# Reading a minibinder interface, edit by edit

The starting design is a 64-residue minibinder whose two helices, joined by a loop, lie along a mostly helical face of a bacterial DUF1492 domain-containing protein. All structures and binding effects described here are computed predictions, not measurements.

Target sequence: MVRTLTARLKALSLLDSKIRSKRQEIISLKSGILTSVKYTDEPKGGGQSNSTEALNTRIIDKTQEIYEDISRIFDERDELVKAIDSLTDPLESQVLRLKYINGYSWGMVQQEMPLHSRRTLFEYRDRGIKNLEKALH

Starting binder: DERPAERASADATRGFIRSLEEFRQADRDDPQAGDPPGRALIDLLSKQIEKEKERLRELERAGR

In silico complex, binder last:
């Protein structure tokens, strides 16, 4: 499935929260491992080793998936940051940097570029996205 | 008037680097889950931290 450039930029703007979420997933998995170790303090007979091995395999697989997700997020960031930094128009680059690399709200973008109305900033955004699309082809 | 935007971008990049360094440090402080997958995560985070530090240097040069 091919995502639009606008969708890719929106995902980039949420990158810090996505990485924090991945960190929390890993923390939760590690806490689950520690809880499983504490649960094994109960004296029980029987073959619970297969159930424990199945649980550990699922945790390892989920951990690997999280690492691959983080790697993909970083690769996408690297590609888009390079393209935005390569735009010739500094106002287009400025708006896209603040909004999509820094993850700013439009109010915060306007604080950094106070001589421009929101409508003007949106015009730079739209032109910048068009020029970014050309650069990425 | 690009210097305010470059300063803001440098500040955001410093924040991201700090976030990644805290992530890496938390993983290093948990030896029970610091098996070979933990080493792979440390390498992934370290590579990205170095890329972000290089970007920060570029932003700081442009702001001079």
């Amino acid at each position: 499935m091919v995502r639009t450039l606008t969708a890719r930029l929106k995902a980039l703007s949420l990158l810090d929260s996505k990485i924090r979420s991945k960190r929390q997933e890993i923390i939760s998995l590690k806490s689950g491992i520690l809880t499983s170790v504490k649960y094994t303090d109960e004296p029980k007979g029987g073959g619970q080793s297969n159930s424990t091995e199945a649980l550990n395999t699922r945790i390892i697989d989920k951990t690997q998936e999280i690492y691959e997700d983080i790697s993909r997020i970083f690769d996408e960031r690297d590609e888009l940051v390079k393209a935005i930094d390569s735009l010739t128009d500094p106002l287009e680059s400025q708006v896209l940097r603040l909004k999509y690399i820094n993850g700013y709200s439009w109010g915060m973008v306007q604080q950094e570029m106070p001589l421009h109305s929101r409508r003007t900033l949106f015009e730079y955004r739209d032109r910048g996205i068009k020029n970014l699309e050309k650069a990425l082809h | 008037d690009e210097r305010p935007a470059e300063r803001a971008s440098a500040d955001a990049t410093r924040g991201f680097i700090r976030s990644l360094e805290e992530f890496r440090q938390a993983d290093r402080d948990d030896p029970q889950a610091g098996d070979p997958p933990g080493r792979a995560l440390i390498d992934l985070l370290s590579k990205q931290i170095e890329k972000e530090k290089e970007r920060l240097r570029e932003l700081e040069r442009a702001g001079r």

On the binder's first helix, Phe16 rests against target Leu15 and Arg77, while Phe23 sits among target Ile19, Arg23 and Ile70. The second helix lays Leu41, Leu44 and Leu45 along a hydrophobic strip running from target Tyr67 to Phe74. Farther along, binder Lys51, Glu52 and Arg55 form salt bridges with target Asp78, Arg77 and Asp85, respectively.

Each trial edits the best design so far, called the parent, and is compared with it.

## Trial 1: G38L

G38L, early in the second helix, ranks far lower than the parent. Gly38 only grazes target Tyr67, and the leucine only grazes target Ile26. Nearby, binder Pro37 loses its packing against target Tyr67, and binder Leu44 leaves target Ser71. The added bulk probably unsettles the helix, despite new contacts elsewhere.

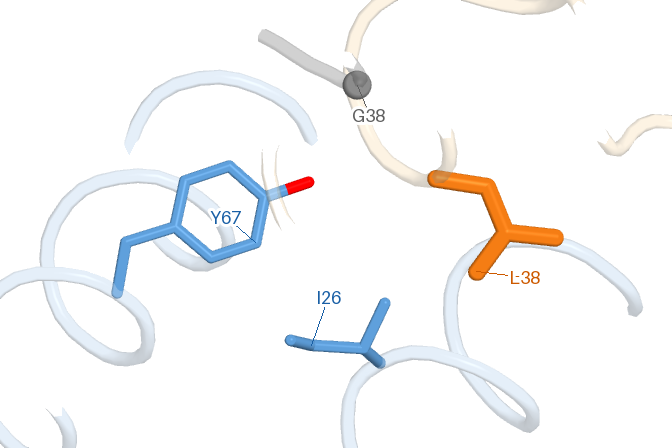
G38L, with the old residue in gray, the new one in orange, and target Ile26 and Tyr67 in blue. Each close-up shows one of several predicted models, with close polar atoms joined by dashes; the text counts only contacts that most of the models share.

## Trial 2: F23Y

F23Y, in the first helix, is computed to be unfavorable. Tyrosine stays against target Ile19 and Arg23 and adds hydrogen bonds to target Asp16 and Arg23, but loses Ile70. A hydroxyl must shed water to enter an interface, and the new bonds may not repay that cost.

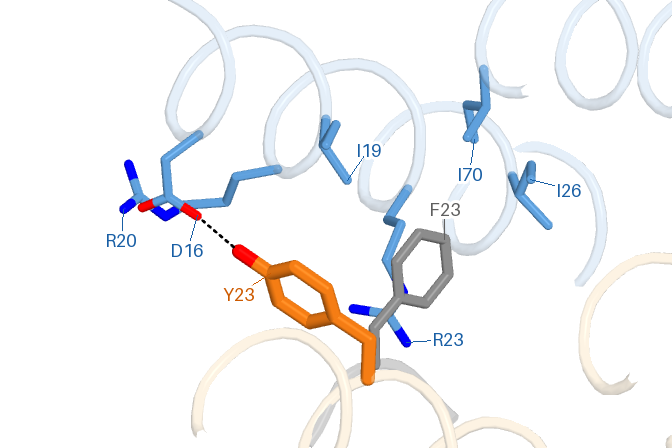
F23Y among target Asp16, Ile19, Arg23 and Ile70.

## Trial 3: L45V

With L45V in the second helix, the design is predicted to bind more weakly. Leucine lies against target Phe74, which the shorter valine scarcely reaches, and binder Pro37 trades target Tyr67 for Thr63. Reduced reach is a likely cause, perhaps along with valine's poorer fit in helices.

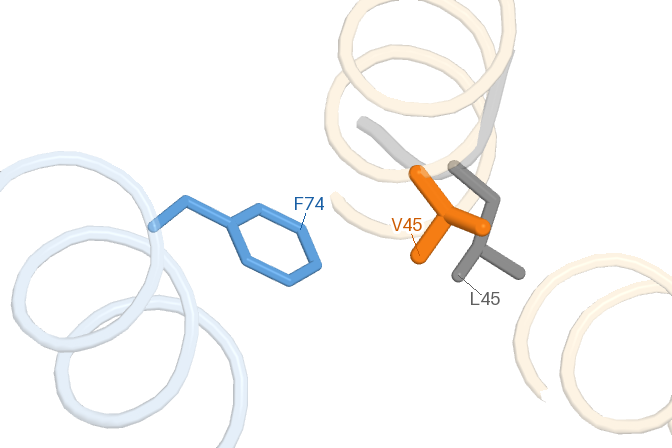
L45V beside target Phe74.

## Trial 4: E52Q

E52Q, later in the second helix, is computed to be strongly unfavorable. The salt bridge to target Arg77 becomes a neutral hydrogen bond, and binder Gln48 loses its bond to target Asp78. Since glutamine is nearly the same shape as glutamate, the charge appears to matter, even with the target's negative Asp78 close by.

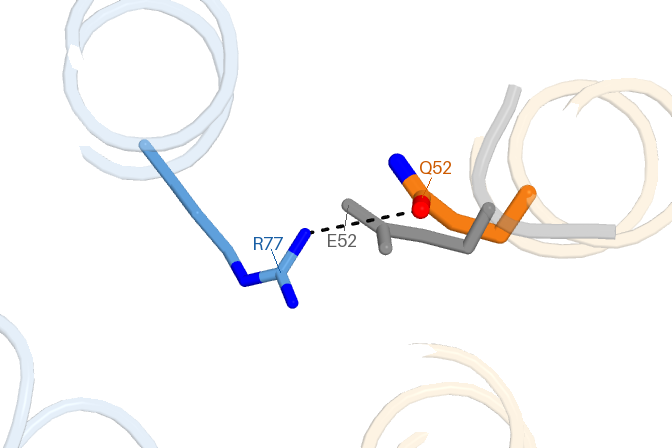
E52Q beside target Arg77.

## Trial 5: Q32L

The loop edit Q32L ranks about level with the parent and is not kept. Glutamine brushes target Leu34, while leucine brushes target Lys30 and Ile33. Neither settles into the surface, so the extra hydrophobicity seems to have little to act on.

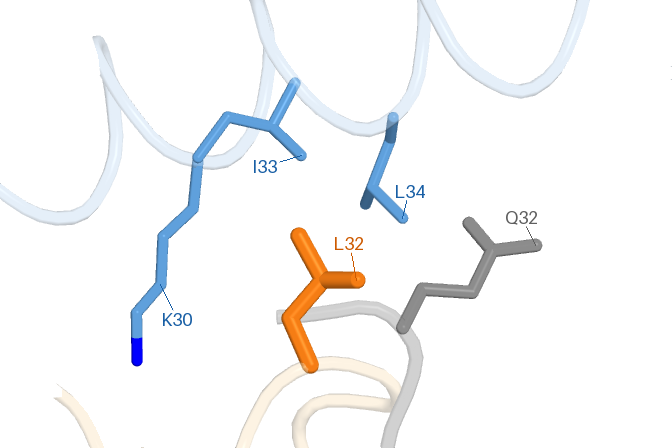
Q32L with target Lys30, Ile33 and Leu34.

## Trial 6: A8L/F16M

A8L/F16M changes the first helix in two places and ranks much lower. Ala8 fits against target Tyr104 and Glu112, whereas leucine only skims target Asn102 and Tyr104. At binder position 16, flexible methionine keeps target Leu15 but loses the ring's contact with Arg77. Either loss could be responsible.

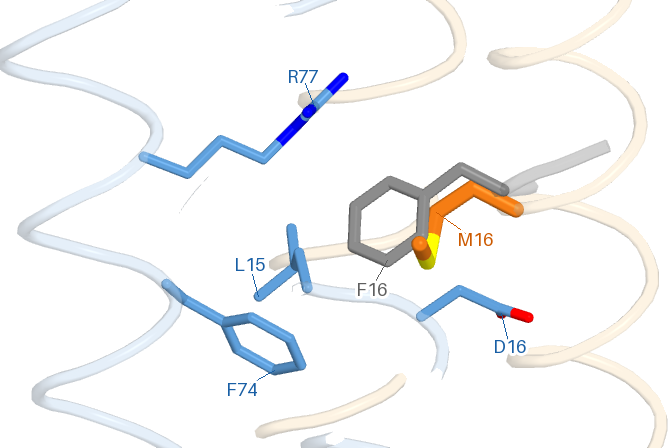
F16M with target Leu15, Asp16, Phe74 and Arg77.

## Trial 7: Q48H

Q48H, midway along the second helix, is predicted to bind far more weakly. Glutamine leans on target Phe74 and hydrogen-bonds to target Asp78. The histidine variant cannot be placed reliably, so there are no new contacts to interpret. A poor fit for the rigid ring is one possibility.

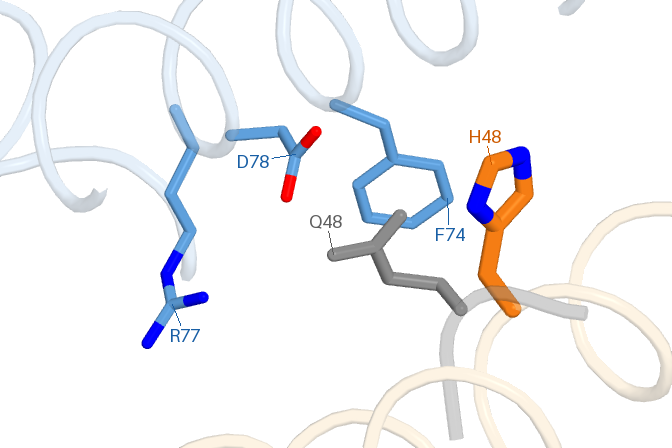
Q48H with target Phe74, Arg77 and Asp78.

## Trial 8: F23V

F23V ranks far below the parent. Valine touches target Arg20 and Arg23 but gives up the hydrophobic Ile19 and Ile70, and a new salt bridge from binder Glu22 to target Arg20 does not compensate. Taken with the milder setback for tyrosine, this suggests the site prefers a large, nonpolar ring.

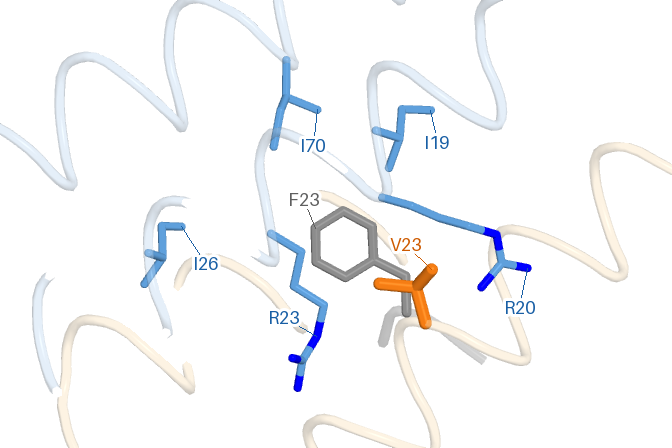
F23V among target Ile19, Arg20, Arg23 and Ile70.

## Trial 9: E6I

E6I, near the start of the first helix, is computed to be favorable and becomes the parent. Glutamate makes only glancing contact with target Arg97, and isoleucine does much the same with target Gln94 and Arg97. These contacts do not explain the gain.

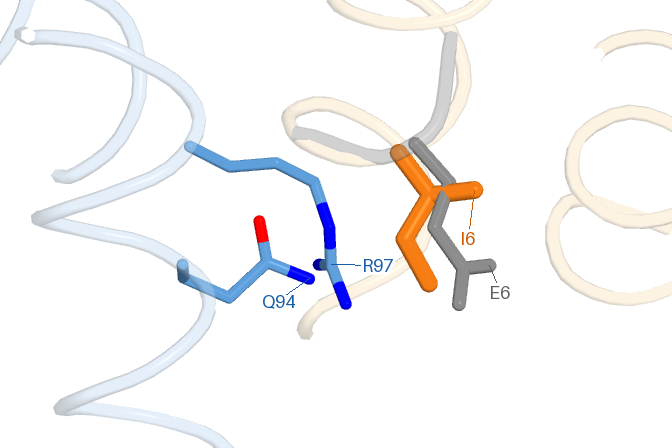
E6I near target Gln94 and Arg97.

## Trial 10: D35S

D35S, in the loop, leaves the ranking essentially unchanged. Neither aspartate nor serine holds a lasting contact with the target, which fits the indifference to charge here. Binder Ala5 picks up contact with target Gln94, but the parent stays as it is.

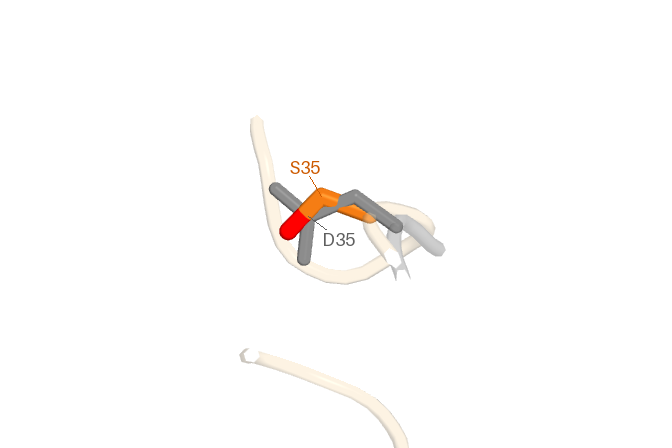
D35S, with no target residue near enough to draw.

## Trial 11: Q48H

Q48H, now made on the parent carrying E6I, again ranks far lower. The parent's glutamine engages target Phe74 and Asp78, while the histidine variant has no dependable binding position. The repeat suggests a problem with histidine here, whichever of the two residues occupies binder position 6.

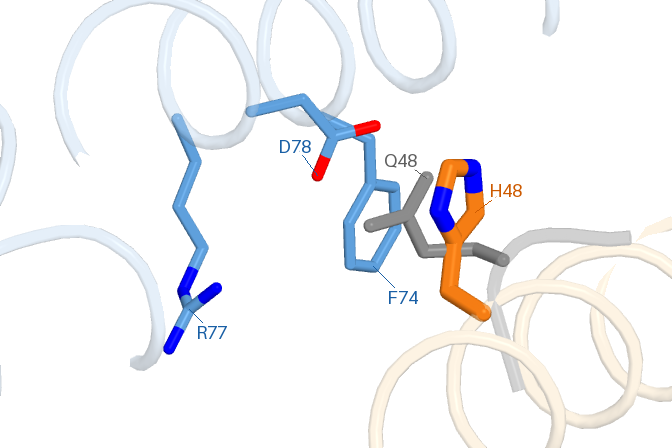
Q48H near target Phe74, Arg77 and Asp78.

## Trial 12: E2L

With E2L at the tip of the first helix, the design is predicted to bind more tightly, and the edit joins E6I in the parent. Glutamate rests on target Pro90, whereas leucine also reaches Leu91 and Gln94. Binder Ala5 and Ser9 gain hydrogen bonds to target Gln94 as well. A nonpolar side chain plausibly suits this proline and leucine patch and helps seat the end of the helix.

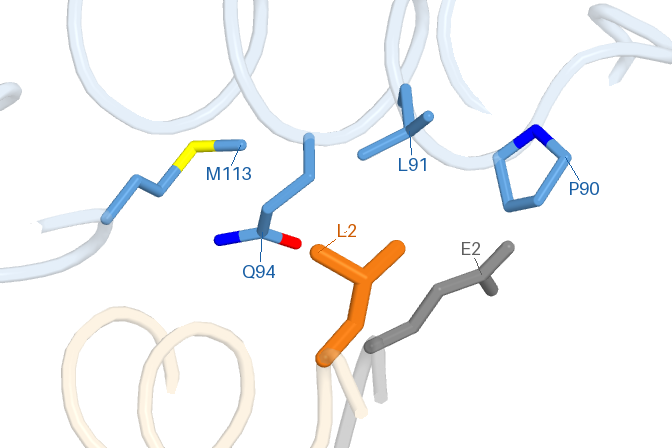
E2L with target Pro90, Leu91, Gln94 and Met113.

## Trial 13: L41F/E52G

L41F/E52G, both in the second helix, is computed to be highly unfavorable. Phenylalanine keeps target Tyr67 and adds Arg23 and Ile70, while glycine forfeits the salt bridge to target Arg77. The binder shifts, and its Phe23 loses target Ile26 and Ile70. The missing charge echoes E52Q, but crowding by the new ring or glycine's flexibility could also contribute.

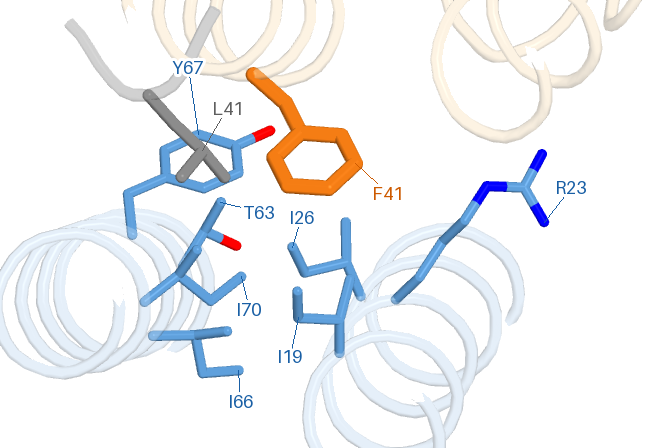
L41F among target Arg23, Ile66, Tyr67 and Ile70.

## Trial 14: T13N

T13N, in the first helix, is computed to be roughly neutral and is left behind. Threonine lightly touches target Asn102, and asparagine lies just within reach of target Arg77 and Asn102. Swapping these small polar residues apparently matters little at the fringe of the interface.

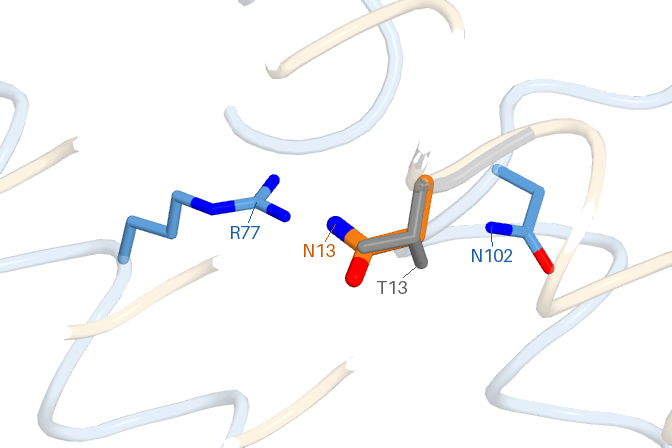
T13N near target Arg77 and Asn102.

## Trial 15: S19R

S19R, also in the first helix, ranks alongside the parent and is not adopted. Serine has no consistent partner in this parent, while arginine forms a salt bridge with target Asp16. Binder Pro37 meanwhile loses target Thr63. The cost of immobilizing a long, well-hydrated side chain may cancel what the bridge offers.

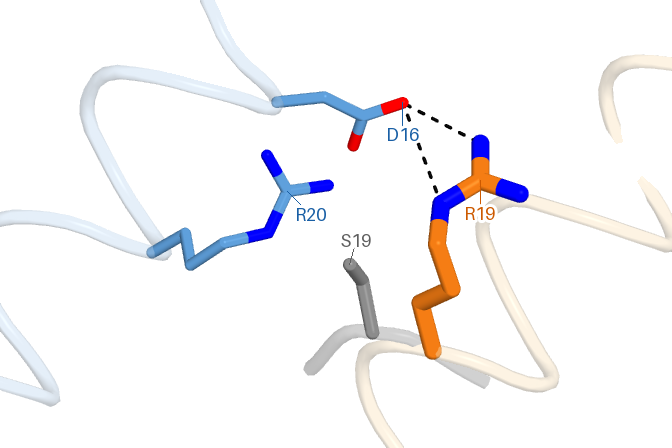
S19R with target Asp16 and Arg20.

## Trial 16: D27V/D35S

D27V/D35S, spanning the end of the first helix and the loop, ranks higher, and both edits enter the parent. Val27 gives up aspartate's salt bridge to target Lys30 and only skims target Ile26. Ser35 settles against target Ile60, which Asp35 merely grazes, and binder Gln32 now engages target Asn56 and Ile59.

A better-seated loop may explain the gain. D35S alone is neutral on an earlier parent, which points to D27V or the combination, but D27V is never tested by itself.

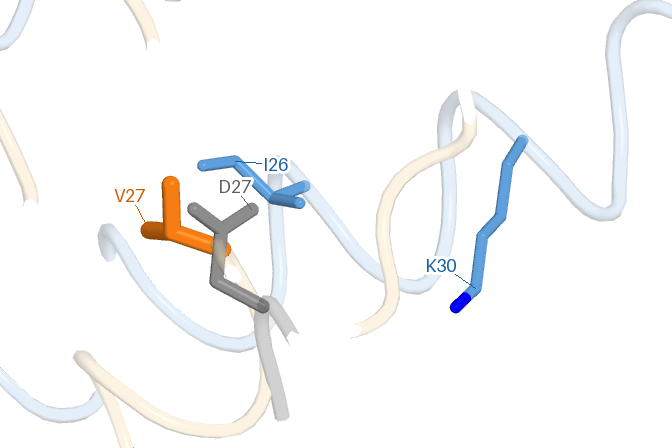
D27V beside target Ile26 and Lys30.

## Trial 17: A26F/S35A

A26F/S35A makes no clear difference to predicted binding, so the parent stands. On the first helix, Phe26 extends alanine's contact with target Ile27 to Arg23 and Ile26, while in the loop Ala35 keeps target Ile60. Binder Asp30 gains a salt bridge to target Lys30, but binder Leu20 loses target Ile19. The gains and losses may offset each other.

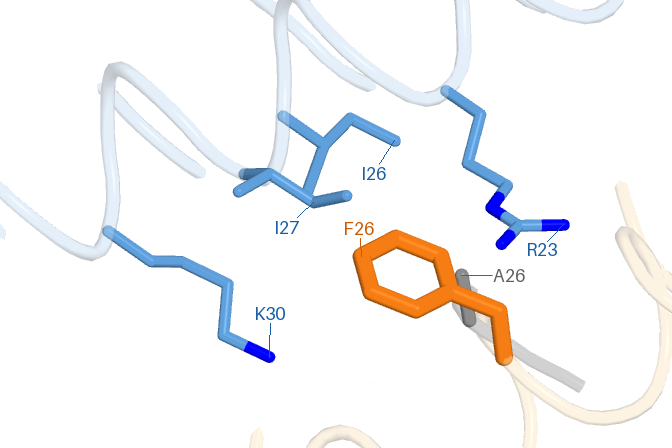
A26F with target Arg23, Ile26, Ile27 and Lys30.

## Trial 18: A40L/Q48V

The second-helix pair A40L/Q48V ranks about the same as the parent and is not retained. Leu40, like alanine, lies against target Tyr67. Val48 keeps target Phe74 without the hydrogen bond to Asp78, and that target ring exchanges binder Leu44 and Leu45 for binder Phe16. Unless Leu40 masks a loss, the bond looks dispensable, so histidine's trouble probably lies elsewhere.

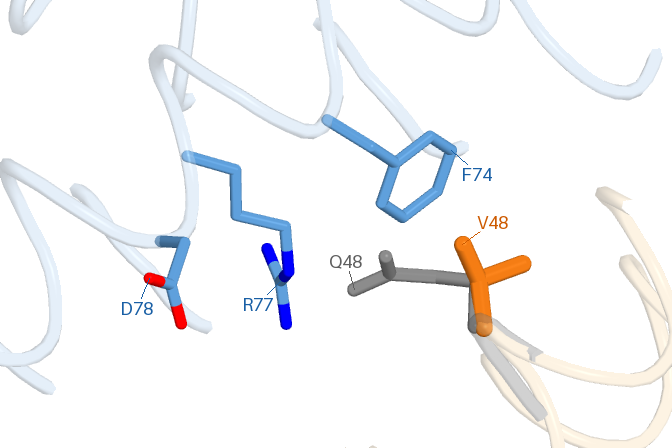
Q48V with target Phe74, Arg77 and Asp78.

## Trial 19: S9D

S9D, in the first helix, is computed to be about neutral and is not carried forward. Aspartate preserves serine's hydrogen bonds to target Gln94 and Asn102 and adds a salt bridge to Arg97. Losses elsewhere may balance this, including the packing of binder Leu2 and the backbone bond of binder Ala5, both with target Gln94.

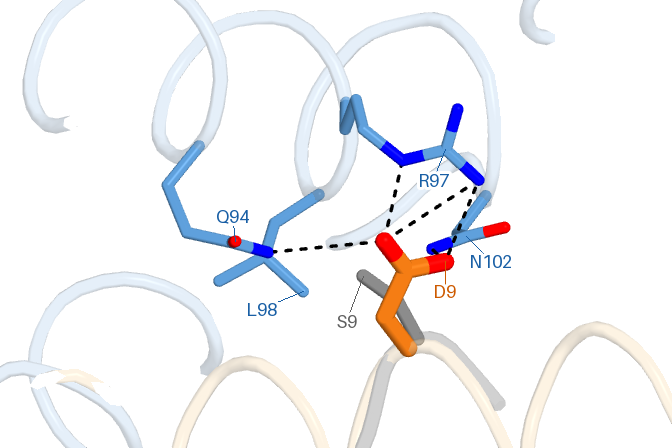
S9D among target Gln94, Arg97, Leu98 and Asn102.

## The best design

The best design comes from trial 16 and carries E2L/E6I/D27V/D35S. It ranks far higher than the start, and its interface is predicted with confidence.

Final binder: DLRPAIRASADATRGFIRSLEEFRQAVRDDPQAGSPPGRALIDLLSKQIEKEKERLRELERAGR

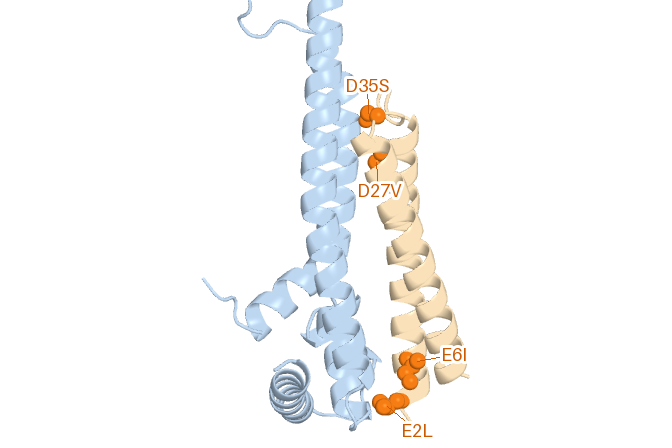
The whole final complex, with the target in pale blue, the binder in pale orange, and side chains that differ from the start as orange spheres.

## What this target wants from a binder

The predictions favor a hydrophobic center with enough reach. At binder position 23, facing target Ile19 and Arg23, phenylalanine outranks tyrosine and valine. At position 45, leucine meets target Phe74 better than valine does. Binder Phe16, Leu20, Leu41 and Leu44 complete this surface, though no trial isolates their roles.

Beside that center, they favor a negative charge at binder position 52, opposite target Arg77. Binder Lys51 and Arg55 supply modelled, untested partners for target Asp78 and Asp85. Binder position 48 accepts glutamine, or valine alongside A40L, and position 9 accepts a small hydrogen-bonding residue, serine or aspartate.

Toward the edges, they favor replacing certain acidic binder residues: leucine at position 2 against target Pro90 and Leu91, isoleucine at 6, and valine at 27 together with serine at 35, where the loop meets target Ile60.

The changes to avoid are leucine's bulk at binder position 38, histidine at 48, loss of the charge at 52, and the pairs A8L/F16M and L41F/E52G. Extra salt bridges from binder positions 9 and 19 bring no predicted benefit, so a new contact is best judged by how the rest of the interface responds.